# Fitting a two-helix minibinder to a family 2 glycosyl transferase

A surface that mixes exposed hydrocarbon with charge poses a chemical problem: a binder must cover the nonpolar side chains without cutting polar groups off from water and leaving them unpaired. The site considered here, on a family 2 glycosyl transferase from Pseudomonadota, is such a surface. It is largely helical, with lysine, glutamate and arginine lying beside aliphatic and aromatic residues.

Target sequence: MMSEFQIGAIVPTYRHVKALPAIVDQLVAQNCPVIIIDDGNSPELAEVIESQREPMRGVDVIRLQENGGKGGAVKQGFLAAQKAGWSHALQIDADGQHDISQLPHLIHLAKQNPEAVICGVPVYDHTIPKGRKIGREITHFWVRIETLSLEINDSMCGFRVYPVSDAVHVVRHEFIGARMDFDTEMLVQLNWRGLRVVEHPTKVIYPEENVSNFRMLWDNVRITAMHTRLAIQAPIRVPVRMMRRLMSNKYPKPN

Starting binder: SKEEMLREIDRMYEISLRQYEKISKEIEEYIEDGELGEFKFLRDLMLIEMTYFFAAARKIVRSMN

Predicted starting complex, target first:
């Protein structure tokens, strides 16, 4: 039976703790309980993160012993979210690059489409550097083939609402990269499971040091390995998803 | 059914081919030497993986039932 809608936030945190208190306060102000994942920070930063623990406000902290990457942190967050009984989990980074004012819109979409992944999609204007534009289009091309779907127009943004039960299933049963590839691979795996993707445009906030974002996305070994793993599986996974959607109403088209 | 799946595969092939051609043209128009070499590698990989996927997916669907 479908449980009631209960959403909380998973905040993977590594080194960038300056914006964390403001992010937590904004989430709590939206009546969103928070699980902060300390991804193996130094003892000094871990103390700052631990200071955010506030059970009376629904803020918990889980410290990992070593840095395992964003994906490792978010995986632990999903397991904790399931244990806490959440039906849905918002993933949001601790670095302050996402506009939390969009959260009510994401929550609304998740309530309307409880079996879908709700993705914040950065809106780029015509001033985007050409190399970054081409790299984004290349990633987009791969994801379309891997999913055989037009549902996903940005696979790399980590501002999302996941159905917890499906997310936990994927992280327990599938290989998912632990670093920058986590967000893309997670979305493809959930789509193969049958979930729909609902996109909501969000503001993109660029840090000054992020001039070579495409080169970061172009961590050739990791990204190429991910897309190769997905491309090998896709010819079987995609027809199975097609059959699953034809024979079941578990994952209906979004409203 | 099988015919619906094959039609969807063919539709997505046409979309993917057009997207590939667009990206390939943009890569050729982009002139930074270091990044251009990486993009040419990815362009070649994109073609290989597209060709593999659609051939394999059609074969698998045709063999169902």
């Amino acid at each position: 039976m479908m449980s009631e809608f209960q959403i909380g936030a998973i905040v993977p945190t590594y080194r960038h703790v300056k914006a964390l208190p403001a992010i937590v306060d904004q989430l709590v102000a939206q009546n969103c309980p928070v699980i902060i994942i300390d991804d193996g920070n130094s003892p000094e930063l871990a103390e700052v993160i631990e200071s955010q623990r506030e059970p009376m406000r629904g803020v918990d902290v889980i410290r990992l012993q070593e840095n395992g990457g964003k994906g490792g942190a978010v995986k632990q967050g999903f397991l904790a979210a399931q244990k806490a009984g959440w039906s849905h989990a918002l993933q949001i980074d601790a670095d302050g690059q996402h506009d939390i004012s969009q959260l009510p819109h994401l929550i609304h979409l998740a309530k309307q489409n409880p079996e879908a992944v709700i993705c914040g999609v950065p809106v780029y204007d015509h001033t985007i550097p050409k190399g970054r534009k081409i790299g984004r289009e290349i990633t987009h091309f791969w994801v379309r083939i891997e999913t055989l779907s037009l549902e996903i127009n940005d696979s790399m943004c980590g501002f999302r609402v996941y159905p917890v039960s499906d997310a936990v299933h994927v992280v327990r049963h599938e290989f998912i990269g632990a670093r920058m590839d986590f967000d893309t691979e997670m979305l493809v795996q959930l789509n193969w499971r049958g979930l729909r993707v609902v996109e909501h445009p969000t503001k993109v906030i660029y840090p000054e040091e992020n001039v070579s974002n495409f080169r970061m996305l172009w961590d050739n070994v990791r990204i190429t390995a991910m897309h190769t793993r997905l491309a090998i599986q896709a010819p079987i996974r995609v027809p199975v998803r097609m059959m699953r959607r034809l024979m079941s109403n578990k994952y209906p088209k979004p409203n | 059914s099988k015919e619906e799946m094959l039609r969807e595969i063919d539709r997505m092939y046409e979309i993917s081919l057009r997207q590939y051609e667009k990206i390939s043209k943009e890569i050729e128009e982009y002139i930074e030497d270091g990044e251009l070499g990486e993009f040419k590698f990815l362009r070649d990989l994109m073609l290989i993986e597209m060709t593999y996927f659609f051939a394999a997916a059609r074969k698998i669907v045709r063999s169902m039932n």

All structures and all shifts in binding described here are computed, and none has been checked by experiment. Each variant is made from the template, the best design up to that point, and compared with it. Binder residues run from 1 to 65, while every target residue mentioned is numbered 130 or higher.

## The central face and the amino terminus

The first variant combines I15E and M46W. In the starting binder, I15 on the first helix rests against L150, and M46 on the second lies among I138, F141 and W142. Predicted binding is greatly reduced. The variant cannot be placed reliably on the target, so contacts offer no explanation, although a charge beside leucine and a bulky indole in place of flexible methionine are both plausible liabilities.

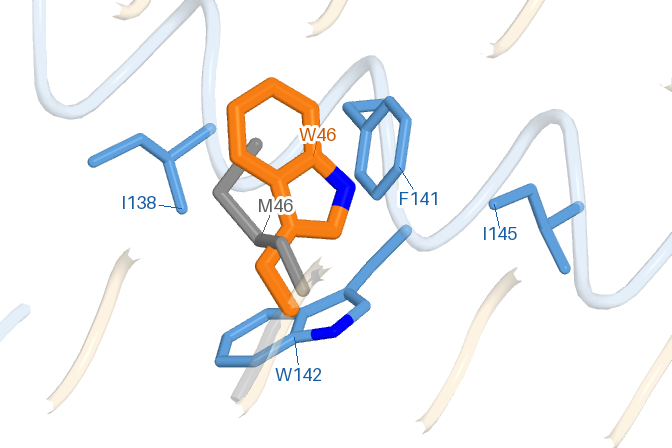
M46W overlaid on the template's pose near target I138, F141, W142 and I145, with the old side chain gray, the new one orange and target residues blue. Throughout, dashed lines are the polar contacts of just the one model drawn; the text counts only contacts that most of the models share.

I23D and F39M alter a first-helix isoleucine that touches E137 and I138 and a second-helix phenylalanine that covers G131, I134 and I138. Computed binding goes down steeply, again without a dependable bound structure. Repulsion between aspartate and E137 is a reasonable guess, as is the loss of the ring's broad nonpolar face.

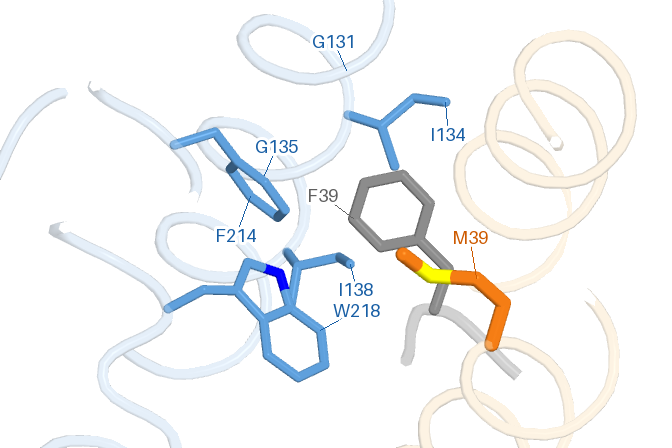
F39M overlaid on the template's pose, with target G131, I134, I138, F214 and W218.

The next pair, S1M and D33E, lies at opposite ends of the first helix. S1, in the terminal loop, only grazes L246, and D33 has no lasting partner. Predicted binding is improved, and this variant becomes the template. M1 now leans on L246, while E33 forms a salt bridge with K130. Both longer side chains appear to reach partners that the shorter ones could not, though their contributions cannot be separated.

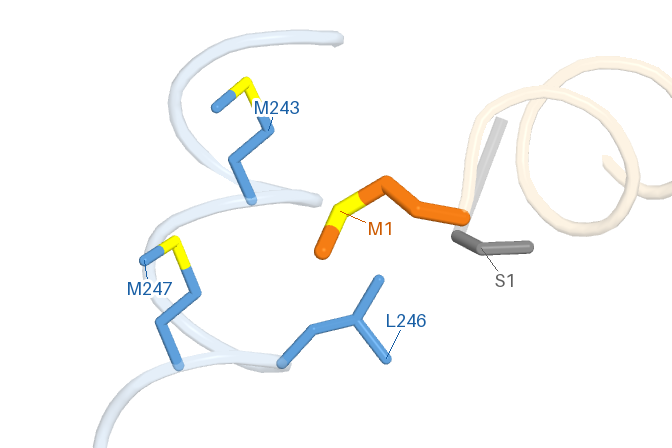
S1M beside target M243, L246 and M247.

M1S restores serine where methionine meets L246, and R58K changes a second-helix residue with no stable hold on the target. The variant is less likely to bind, by the model, and is set aside. S1 hardly reaches L246 and K58 remains unengaged, which suggests that the weakened terminal contact matters, without excluding an effect of R58K on the binder itself.

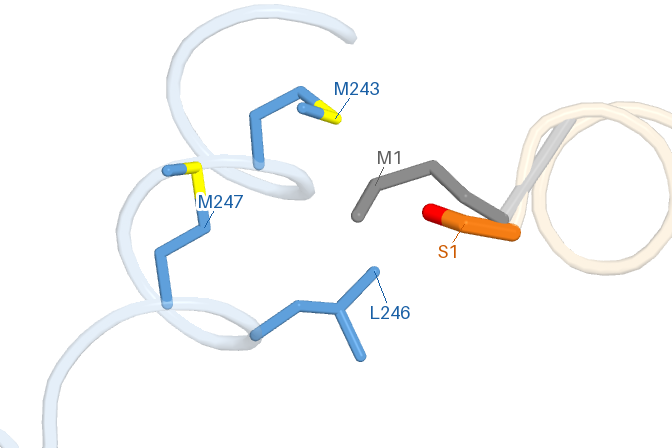
M1S with target M243, L246 and M247.

## Along the first helix

M1S, at the L246 contact, is next paired with M12F, where methionine lies against R144 and the target loop of L148, S149 and L150. Predicted binding is essentially unchanged, and the template stays. F12 keeps the same partners, while S1 again slips away from L246. Either phenylalanine offsets that loss or the serine costs little.

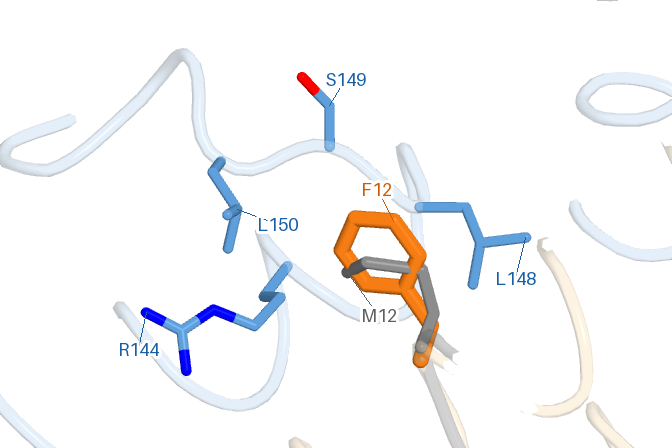
M12F against target R144, L148, S149 and L150.

Y30E replaces a ring spanning K130, G131 and I134, and the accompanying L42F enlarges a second-helix leucine that touches I138. Together they are expected to reduce affinity severely. E30 forms a salt bridge with K130 and stays against I134 but leaves G131, and F42 meets V221 and T224 instead of I138. The bridge from E33 to K130 disappears, as does the contact of F39 with G131. The new glutamate may simply compete for a lysine that was already paired, while covering less surface than tyrosine.

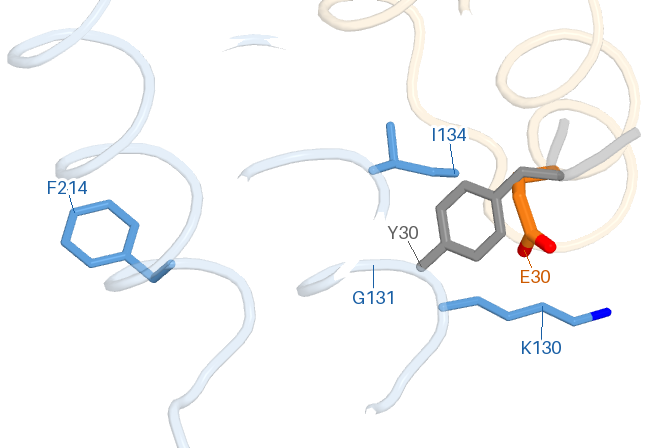
Y30E near target K130, G131, I134 and F214.

On its own, M12Q puts a polar amide in place of the methionine that contacts R144 and the loop from L148 to L150. Computed binding holds about level, and the mutation is not kept. Q12 retains only L148, while M1 gains M247. The wider contacts of methionine therefore seem to contribute little, unless the terminal gain masks their loss.

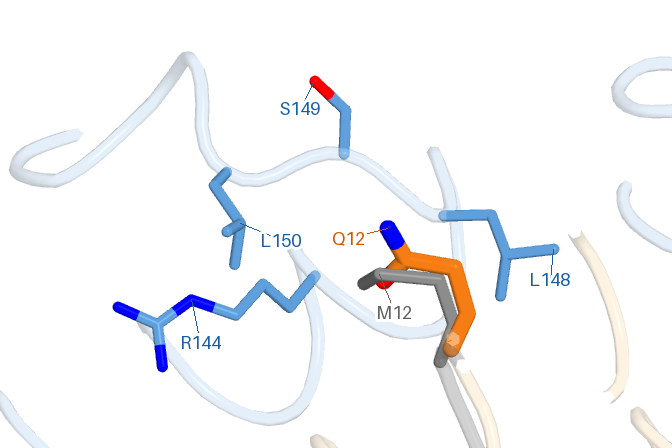
M12Q beside target R144, L148, S149 and L150.

M1L and S16L introduce leucine at the L246 contact and at a small polar residue next to I145. The pair is expected to enhance affinity, and both mutations enter the template. L1 preserves the contact with L246, and L16 reaches across F141, R144 and I145. Leucine favors helices and buries more nonpolar surface than serine, making position 16 the likelier source of the gain, although it is not tested alone. The gain comes despite binder K22 losing a salt bridge with E137 and I23 parting from I138.

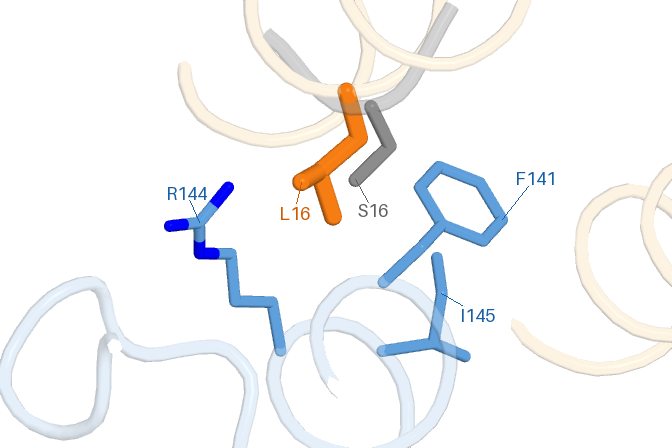
S16L among target F141, R144 and I145.

## The second helix and the surroundings of W142

Y30E, at the ring over K130, G131 and I134, now accompanies E49L, whose original glutamate lies against W142 and hydrogen bonds to it and to T228. Computed binding goes down. E30 again pairs with K130 and gives up G131, while L49 touches W142 but can make neither hydrogen bond. Either exchange could be costly, since one removes aromatic surface and the other removes a polar group that had partners.

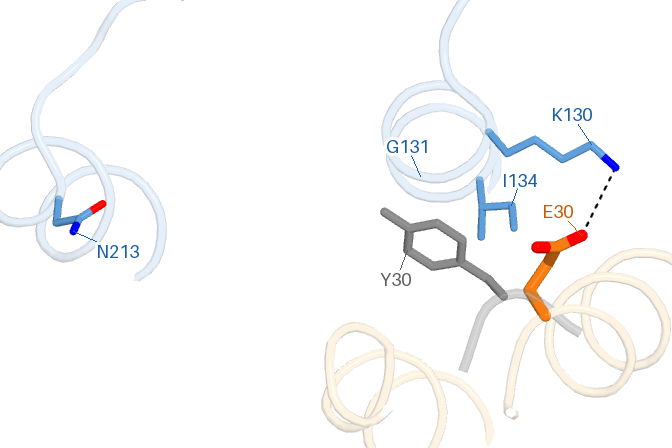
Y30E with target K130, G131, I134 and N213.

E49Q and F53Y are conservative mutations of the glutamate bonded to W142 and T228 and of the phenylalanine seated among I145, L148, A234, P235 and V238. Predicted binding is reduced. Q49 keeps only the hydrogen bond to W142, Y53 loses L148, and L45 separates from W142. A hydroxyl may be poorly accommodated in the nonpolar pocket around position 53, but the missing bond to T228 is an equally possible cause.

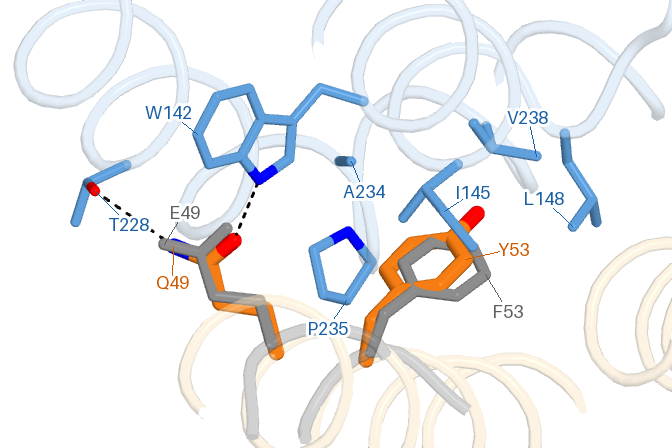
F53Y and E49Q with target W142, I145, L148, T228, A234, P235 and V238.

L42Y is a single mutation of a leucine that, in the current template, touches I138 and W142. By the model, this variant is more likely to bind, and it becomes the template. Y42 holds both contacts and adds a hydrogen bond to N220. The ring probably preserves the nonpolar fit while the hydroxyl anchors it. Phenylalanine, tried here earlier alongside Y30E, lacks that hydroxyl and settles against different residues.

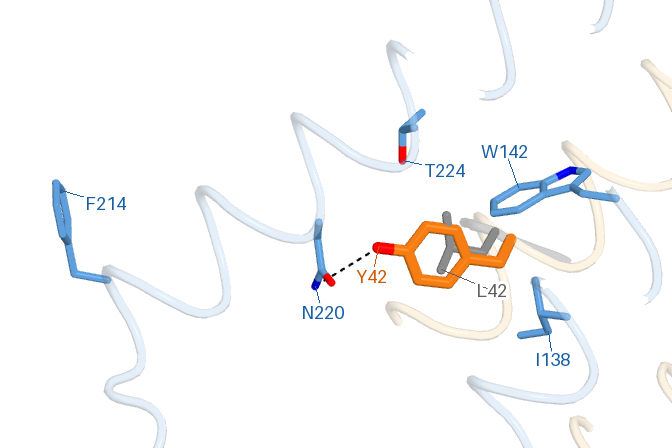
L42Y among target I138, W142, F214, N220 and T224.

## The chain ends and the span between them

L1V shortens the residue on L246, and I60R places a charge near the end of the second helix, where isoleucine meets P235 and I236. The combination is expected to reduce affinity. V1 shifts to M243 and R60 to P239, and although M5 takes over L246, I27 loses I138 and Y52 loses I232. Arginine seems a poor match for a patch with no acidic partner, but the valine may share responsibility.

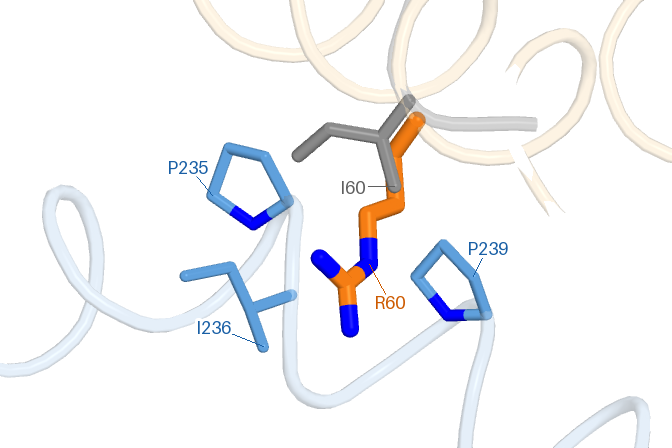
I60R near target P235, I236 and P239.

L16Y enlarges the leucine lying across F141, R144 and I145. It comes with E26D, which shortens a glutamate that bridges to K133, touches I134 and sits near the like charge of E137. Computed binding goes down sharply. Y16 extends to L148 and L150 and hydrogen bonds to the backbone of R144 and S149, yet D26 keeps only its unfavorable proximity to E137. L1 also leaves L246, and M5 leaves P239 and M242. The tyrosine's extra contacts apparently fail to repay these losses, and its bulk may cause some of them.

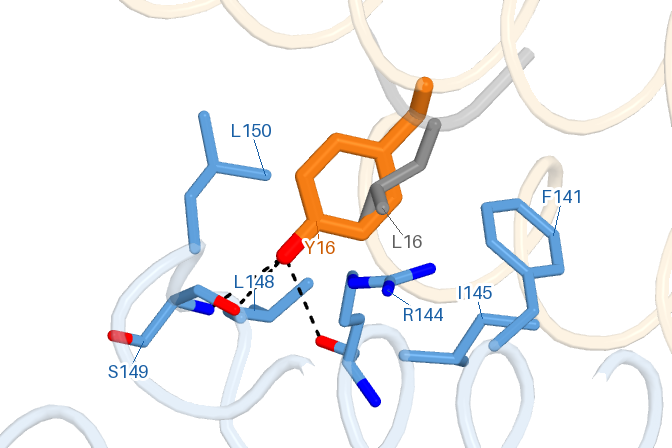
L16Y against target F141, R144, I145, L148, S149 and L150.

In another pairing, E26D alters the partner of K133 and I134, while E49I replaces a glutamate that now hydrogen bonds to W142 and touches both it and A231. This variant is far less likely to bind, by the model. D26 stays on I134 but lacks the salt bridge and remains near E137, and I49 retains just a nonpolar contact with W142. In both settings, aspartate appears too short to reach K133, although the lost hydrogen bond could matter as much here.

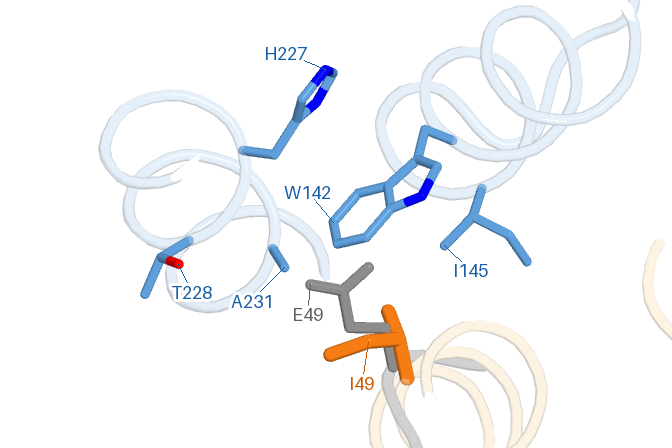
E49I with target W142, I145, H227, T228 and A231.

## The isoleucine ridge and the neighboring pocket

Y20M and F39S remove two aromatic rings, one resting on F141 and the other covering G131, I134 and I138. Predicted binding is strongly reduced. M20 still meets F141, whereas S39 makes no persistent contact, and the bridge from E33 to K130 is lost. Uncovering the ridge formed by I134 and I138 is the more evident explanation, though Y20M is not cleared.

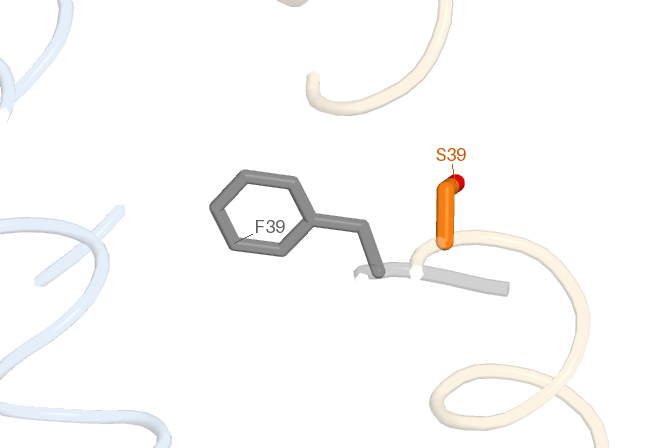
F39S, with the old binder overlaid on the new pose and no target residue near enough to draw.

I23K substitutes lysine for the isoleucine that now lies against E137 and F141. A large reduction in affinity is expected. K23 does form a salt bridge with E137, but it no longer touches F141, and the effects spread along the helix: Q19 loses F141, E26 its bridge to K133, and Y30 its contact with G131. Since the variant carrying aspartate here also fares badly, the position seems to need hydrocarbon more than charge of either sign.

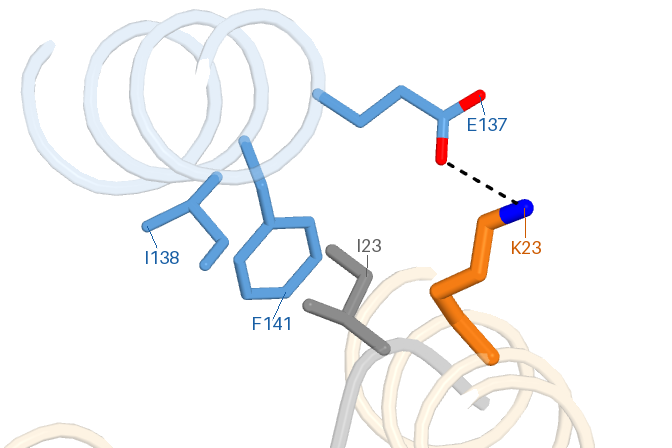
I23K beside target E137, I138 and F141.

F53P exchanges the ring in the pocket of I145, L148, A234, P235 and V238 for proline. Computed binding goes down by a wide margin. P53 reaches only P235, and the distant salt bridges of E26 and E33 are lost. Proline probably leaves the pocket underfilled and, having no backbone amide hydrogen, may also distort the second helix.

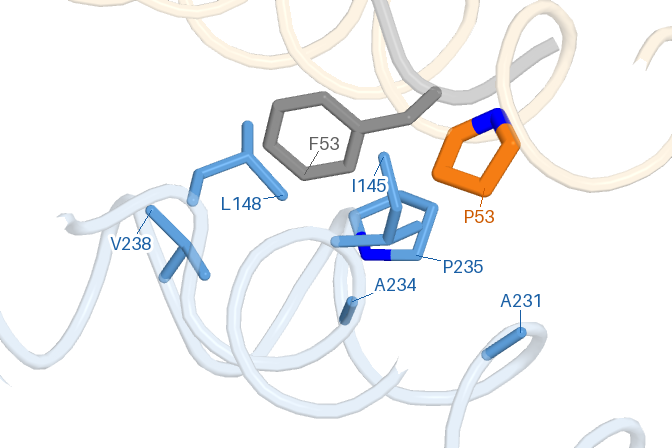
F53P among target I145, L148, A231, A234, P235 and V238.

E26A and I27F change adjacent residues, the glutamate paired with K133 and an isoleucine set against I134 and I138. Predicted binding is much reduced. A26 has no steady partner, while F27 keeps both isoleucines and adds L217. Y30 loses G131, and E33 its bridge to K130. The missing carboxylate is a likely cause, in keeping with the E26D variants, but the larger ring may also displace this end of the helix.

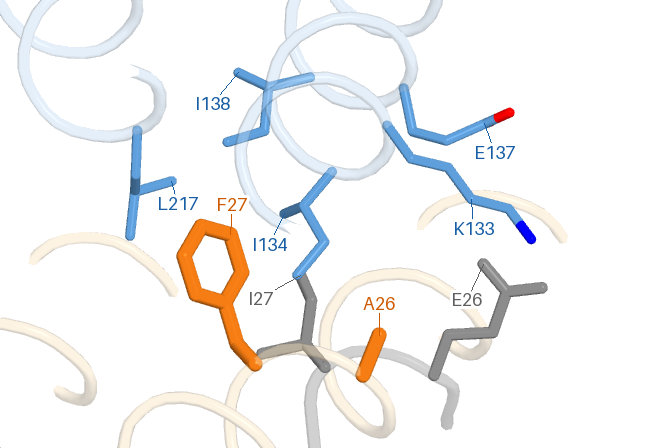
I27F and E26A with target K133, I134, E137, I138 and L217.

## The interface as a whole

The best design overall is the template established by L42Y. It differs from the starting binder by S1L, S16L, D33E and L42Y, and its predicted binding is greatly improved over the start, with a confidently modelled interface.

Final binder: LKEEMLREIDRMYEILLRQYEKISKEIEEYIEEGELGEFKFYRDLMLIEMTYFFAAARKIVRSMN

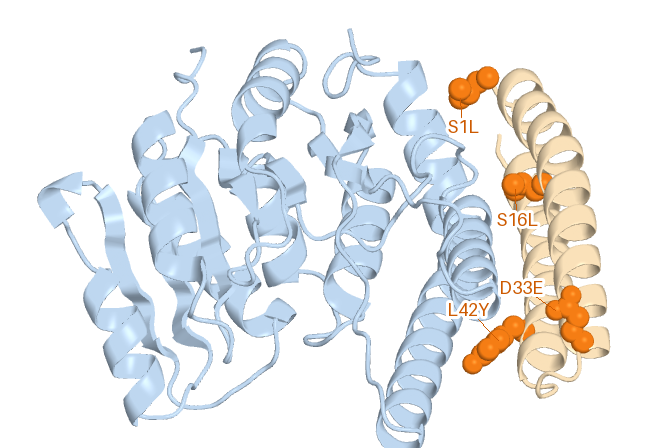
The final complex, with the target pale blue, the binder pale orange and the side chains that differ from the start as orange spheres.

The predictions favor a continuous nonpolar face over target I134, I138, F141, W142 and I145. On the binder, this means leucine at 16, isoleucine at 23 and 27, aromatic rings at 30 and 39, methionine at 46, and phenylalanine at 53 in the pocket by P235. Toward the ends, the preferred designs have leucine or methionine at 1 and isoleucine at 60, whereas position 12 tolerates both aromatic and polar replacements. Because most mutations come in pairs, the preferences are firmest at 23, 42 and 53, which are each changed alone.

Polar groups are favored where they reach a partner without sacrificing that face: tyrosine at 42 for N220, glutamate at 49 for W142, and glutamates at 26 and 33 for K133 and K130. The predictions argue against charge at the nonpolar positions of the central face, shorter side chains at 26 and 39, and proline at 53. They also give little reward for a new salt bridge or a larger ring when established contacts elsewhere are lost in exchange.